# Tuning a nanobody against a viral FCP1 homology domain

The starting design is a 120-residue nanobody that meets its target with CDR2, CDR3 and part of its framework. The target is an FCP1 homology domain-containing protein from a viral metagenome, possibly just one domain of it. Every structure and outcome here is a computer prediction, never a lab measurement.

Target sequence: MEIRVDIDGTLCDYMDWDDAGEPVLESVFPRADVIDRVNELFDEGETIVIWTARVEGERAATEQQLRSFGVHYDRLEMGKPVFDLMIDDRARHPKDWLCGTAYGRPW

Starting nanobody: QVQLQESGGGLVQPGGSLRLSCAASGSISNILNMGWYRQTPGNQRELVATIFSVGPTYYADSLKGRFTISRENAENTVYLQMNSLKPEDTAIYYCKYQVERGPGPFEDYWGQGTQVTVSS

Numbering is sequential along each chain, with no antibody scheme, and all mutations are on the binder.

The binder's Tyr37, Leu47, Thr50, Tyr58 and Lys96 sit along the target helix carrying Ala32, Asp33 and Asp36. In CDR2, Phe52, Val54 and Pro56 cover target Phe29, Pro30, Ser68 and Phe69. In CDR3, Gln98, Glu100 and Phe106 meet target Arg67 and the Gly70–His72 loop. Each candidate is compared with the working design, the best one so far.

## K96R

Lys96, in CDR3, forms a salt bridge with target Asp36. With K96R in the sequence, predicted affinity is about the same. Arginine keeps the bridge, so either positive side chain seems to serve. Lysine stays.

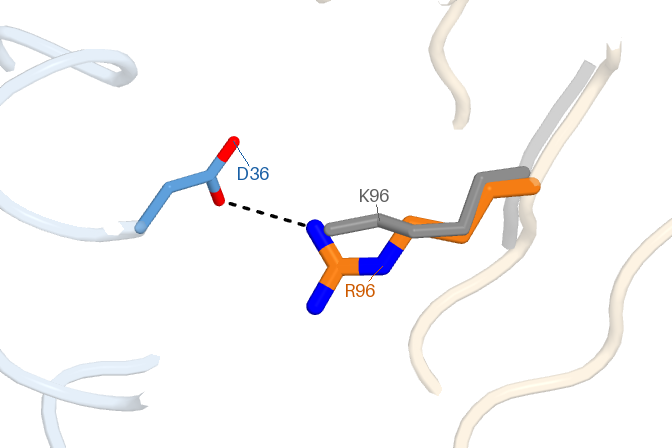
K96R beside target Asp36, with the old side chain gray, the new one orange and target residues blue. Dashes in these pictures mark polar contacts in a single prediction; only those that persist from model to model count as bonds in the text.

## P56A

Pro56, in CDR2, rests against target Phe29 and Pro30. P56A lowers predicted affinity. Alanine reaches only Pro30, and binder Phe106 gains target Arg67 but loses Val71 and its hydrogen bond to His72. Binder Val54 also loses Ser68. Proline's ring probably supplies both surface and stiffness, and it stays.

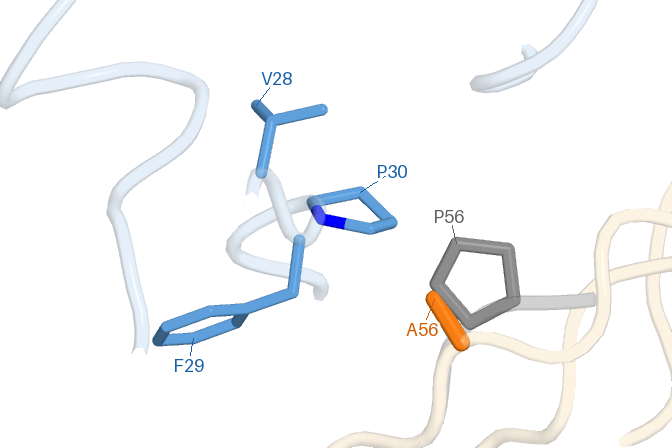
P56A with target Val28, Phe29 and Pro30.

## T57W

Thr57, in CDR2, only grazes target Phe29. With T57W on the binder, predicted binding drops sharply, and the complex has no reliable arrangement. So slight an original contact doesn't explain this, though tryptophan's bulk might disturb the loop. Threonine stays.

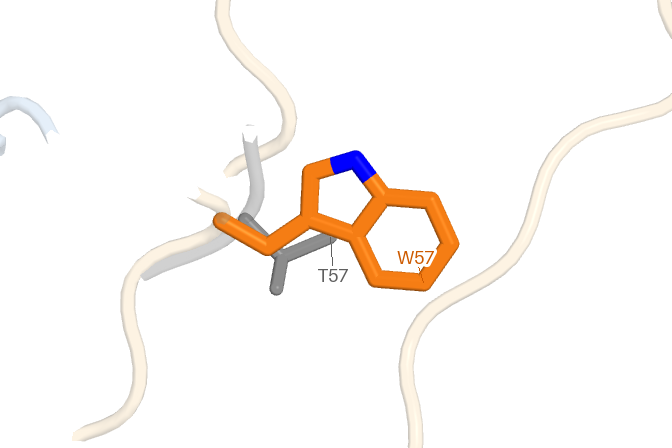
T57W overlaid on the earlier design's pose, with no target residue near enough to draw.

## Q98R

Gln98, in CDR3, hydrogen-bonds to the backbone of target Gly70. In the Q98R variant, the modelled interaction is far weaker, with no trustworthy placement. Arginine may be too long for the spot, and it adds positive charge near binder Lys96. Glutamine stays.

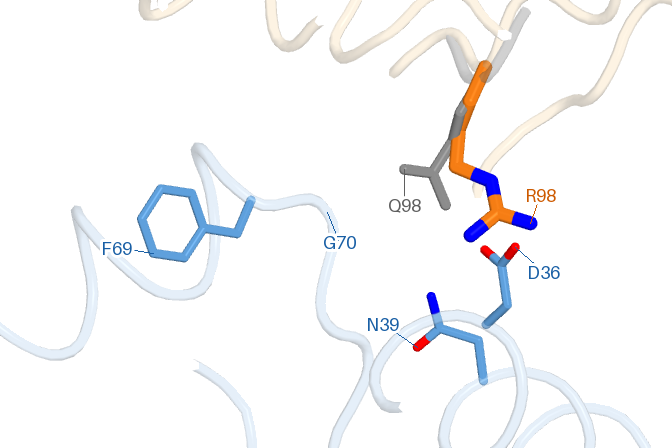
Q98R with target Asp36, Asn39, Phe69 and Gly70.

## V54I

Val54, in CDR2, lies against target Ser68 and Phe69. Once V54I is in, predicted affinity is higher. Isoleucine touches the same residues, and its extra carbon plausibly fills the space more snugly while keeping valine's branched shape. This candidate becomes the working design.

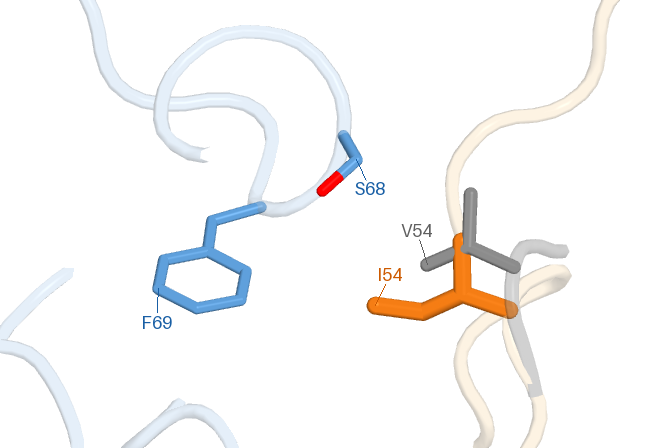
V54I with target Ser68 and Phe69.

## F52H

Phe52, in CDR2, contacts target Pro30, Ala32 and Phe69. F52H cuts predicted affinity severely and leaves the docking uncertain. Histidine is smaller and more polar, so it likely covers this hydrophobic patch poorly. Phenylalanine stays.

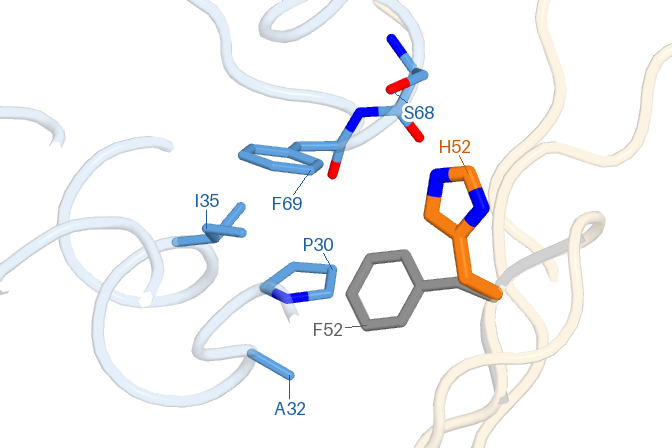
F52H overlaid on the earlier pose, with target Pro30, Ala32, Ile35, Ser68 and Phe69.

## F106W

In the working design, CDR3's Phe106 leans on target Gly70 and His72, with a backbone hydrogen bond to the latter. F106W sends predicted binding down. Tryptophan keeps all that and adds target Arg67 and Val71, so the contacts don't explain the decline. Touching more need not mean fitting better, and phenylalanine stays.

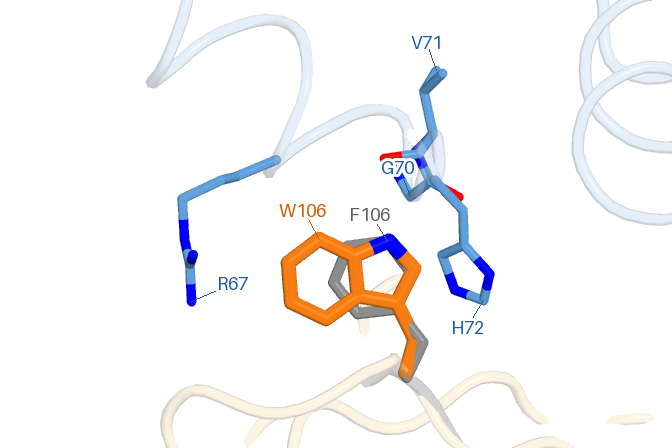
F106W with target Arg67, Gly70, Val71 and His72.

## Q98R alongside V54I

With Ile54 present, Gln98 both hydrogen-bonds to target Gly70 and nestles against it. In this Q98R variant, the predicted interaction is much weaker. Again no dependable complex emerges, suggesting a local problem that the CDR2 change cannot offset. Glutamine stays.

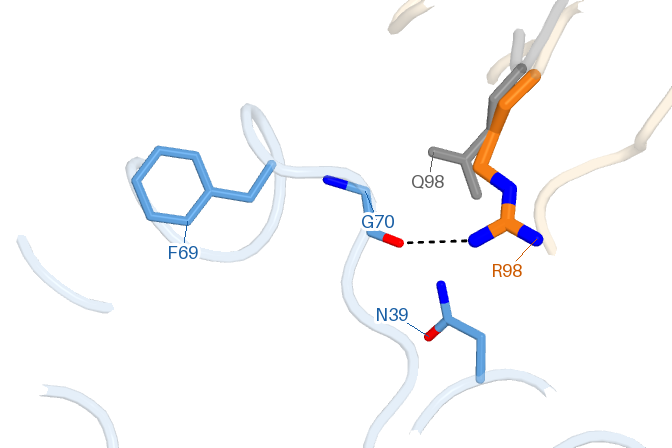
Q98R with target Asn39, Phe69 and Gly70.

## L32I

Leu32, in CDR1, brushes target Arg67, Ser68 and Gly70. With L32I in place, expected affinity is higher. The contacts remain light but now include target Phe69. Isoleucine is the same size but branches nearer the backbone, which may suit this surface better. L32I joins V54I in the working design.

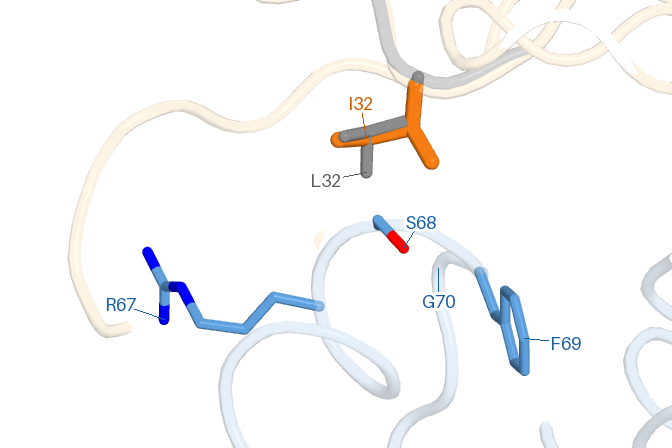
L32I with target Arg67, Ser68, Phe69 and Gly70.

## I32R

The new Ile32 skims the target from Arg67 to Gly70. I32R greatly lowers predicted affinity, and no convincing binding mode remains. A long, positive side chain probably fits badly here, especially beside target Arg67. Isoleucine stays.

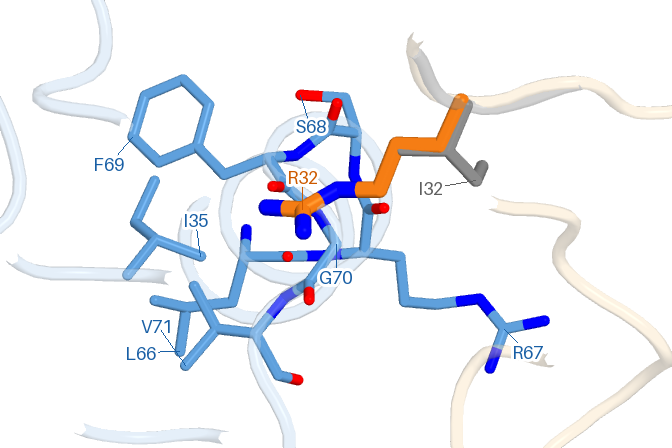
I32R overlaid on the earlier pose, with target Ile35 and Leu66 through Val71.

## G104D

Gly104, in CDR3, has no consistent contact with the target. With G104D on the binder, predicted binding is essentially flat. Aspartate finds no lasting partner either, so its charge presumably faces solvent. Glycine stays.

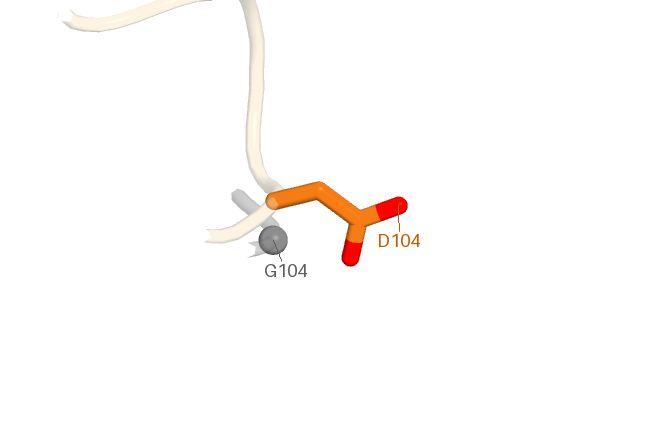
G104D, with no target residue near enough to draw.

## F52V

Phe52 still spans target Pro30, Ala32 and Phe69. In the F52V variant, the modelled interaction is drastically weakened, and the binder's position is unresolved. Valine is hydrophobic but short. Together with histidine, this suggests the patch needs both size and nonpolar character. Phenylalanine stays.

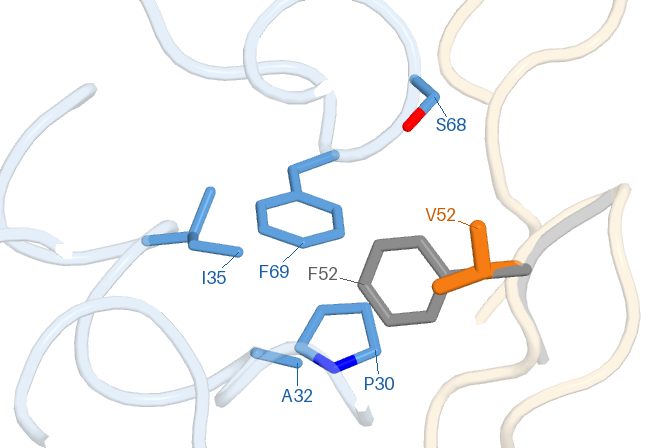
F52V overlaid on the earlier pose, with target Pro30, Ala32, Ile35, Ser68 and Phe69.

## Q98Y

Gln98 sits against target Gly70, hydrogen-bonded to its backbone. Once Q98Y is in, predicted affinity is lower. Tyrosine keeps both interactions and adds a hydrogen bond to target Asn39, but binder Phe106 loses target Val71. Like arginine, it may be too large to fit without disturbing its neighbors. Glutamine stays.

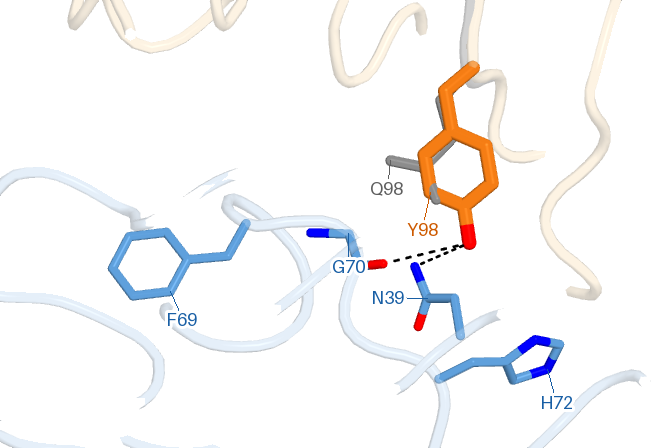
Q98Y with target Asn39, Phe69, Gly70 and His72.

## P105I

Pro105, in CDR3, makes glancing contact with target His72. P105I raises predicted affinity. Isoleucine has no persistent target contact, and binder Phe106 loses its backbone hydrogen bond to His72, so the contacts don't account for the gain. Removing proline might let the loop relax. P105I joins V54I and L32I in the working design.

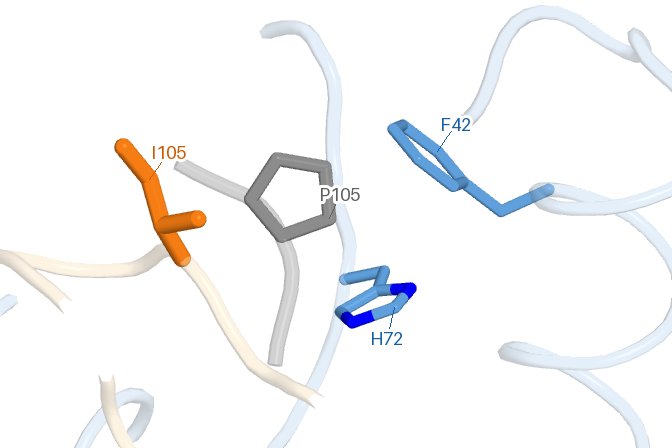
P105I with target Phe42 and His72.

## I32G

Ile32 lightly touches target Arg67 through Gly70. With I32G, predicted binding falls steeply. Glycine loses that touch, and the interface shifts. Binder Asn33 gains hydrogen bonds to the backbone of target Ser68 and Phe69, and binder Phe52 reaches target Ile35. Meanwhile, binder Pro56, Gln98 and Phe106 lose packing against target Phe29, Gly70 and Val71, respectively. The side chain probably helps hold the loops in position, and isoleucine stays.

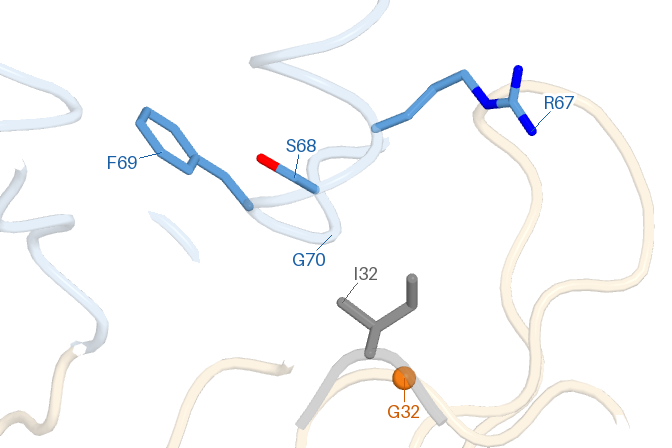
I32G with target Arg67, Ser68, Phe69 and Gly70.

## I32Y

Ile32 keeps its light contact with the same target stretch. In the I32Y variant, the predicted interaction is far weaker, with no credible docking. The ring is probably too bulky. With glycine and arginine, this points to a space suited to a medium aliphatic side chain. Isoleucine stays.

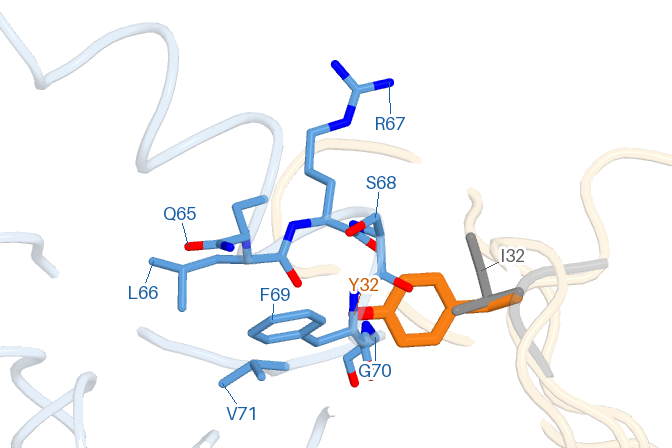
I32Y overlaid on the earlier pose, with target Gln65 through Val71.

## T50F

Thr50, in CDR2, sits against target Ala32. Once T50F is in, expected affinity is much lower. Phenylalanine still touches Ala32, while binder Phe52 now meets target Ile35 and binder Asp108 comes close to target Asp43. The ring may wedge the binder into a shifted position that brings those negative charges together. Threonine stays.

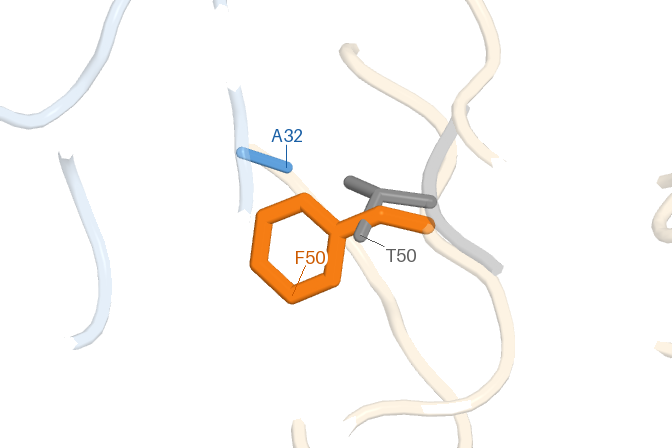
T50F with target Ala32.

## P103I

Pro103, in CDR3, just reaches target Arg67. P103I leaves predicted affinity about where it was. Isoleucine makes fuller contact with Arg67, but covering a flexible, probably exposed side chain seems to be worth little. Proline stays.

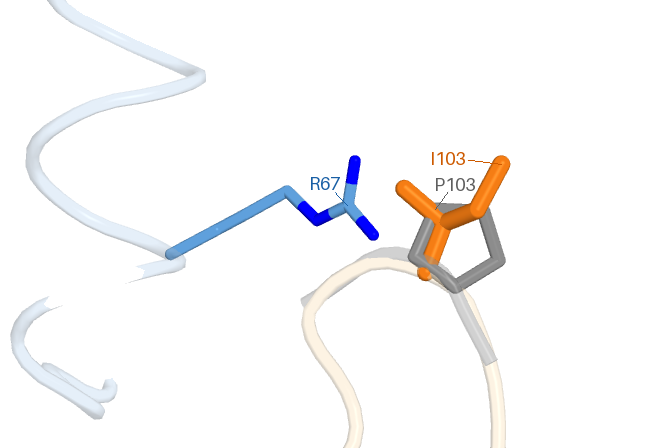
P103I with target Arg67.

## The resulting design

The best design overall carries L32I, V54I and P105I. It is predicted to bind far better than the start, with a confidently modelled interface.

Final nanobody: QVQLQESGGGLVQPGGSLRLSCAASGSISNIINMGWYRQTPGNQRELVATIFSIGPTYYADSLKGRFTISRENAENTVYLQMNSLKPEDTAIYYCKYQVERGPGIFEDYWGQGTQVTVSS

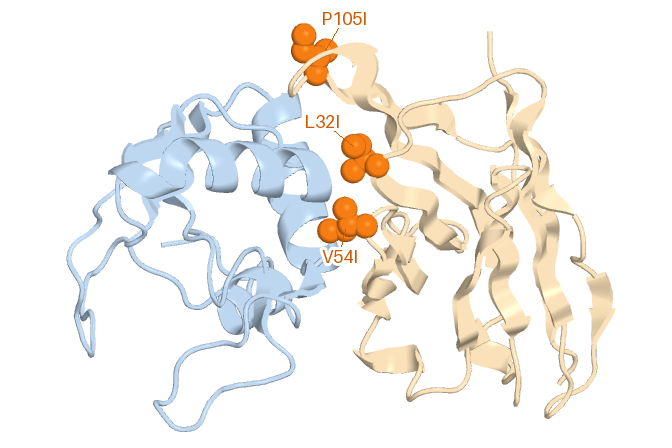
The whole final complex, with the target pale blue, the binder pale orange and the side chains that differ from the start as orange spheres.

## What this target wants from a binder

The predictions favor close hydrophobic coverage of target Phe29, Pro30, Ala32, Ser68 and Phe69. On the binder, that means phenylalanine at 52, isoleucine at 54, proline at 56 and a small residue such as threonine at 50. Isoleucine is also preferred at 32, where even light contact comes with strict demands on shape.

Along the target's acidic helix, the models keep a positive residue at binder position 96, lysine or arginine, paired with Asp36. Binder Tyr37 and Tyr58 hydrogen-bond to target Asp36 and Asp33, binder Leu47 rests on Ala32 and Asp33, and binder Glu100 pairs with target Arg67, though none of those four was varied.

Against the target's Gly70–His72 loop, the predictions favor glutamine at binder position 98 and phenylalanine at 106. Positions 103 to 105 look more forgiving, with isoleucine preferred over proline at 105 for unclear reasons.

The changes they disfavor are extra bulk at binder positions 32, 50, 57, 98 and 106, arginine at 32 or 98, and smaller side chains at 32, 52 and 56. Added contacts alone are a poor guide, since several candidates gain them and are still predicted to bind more weakly.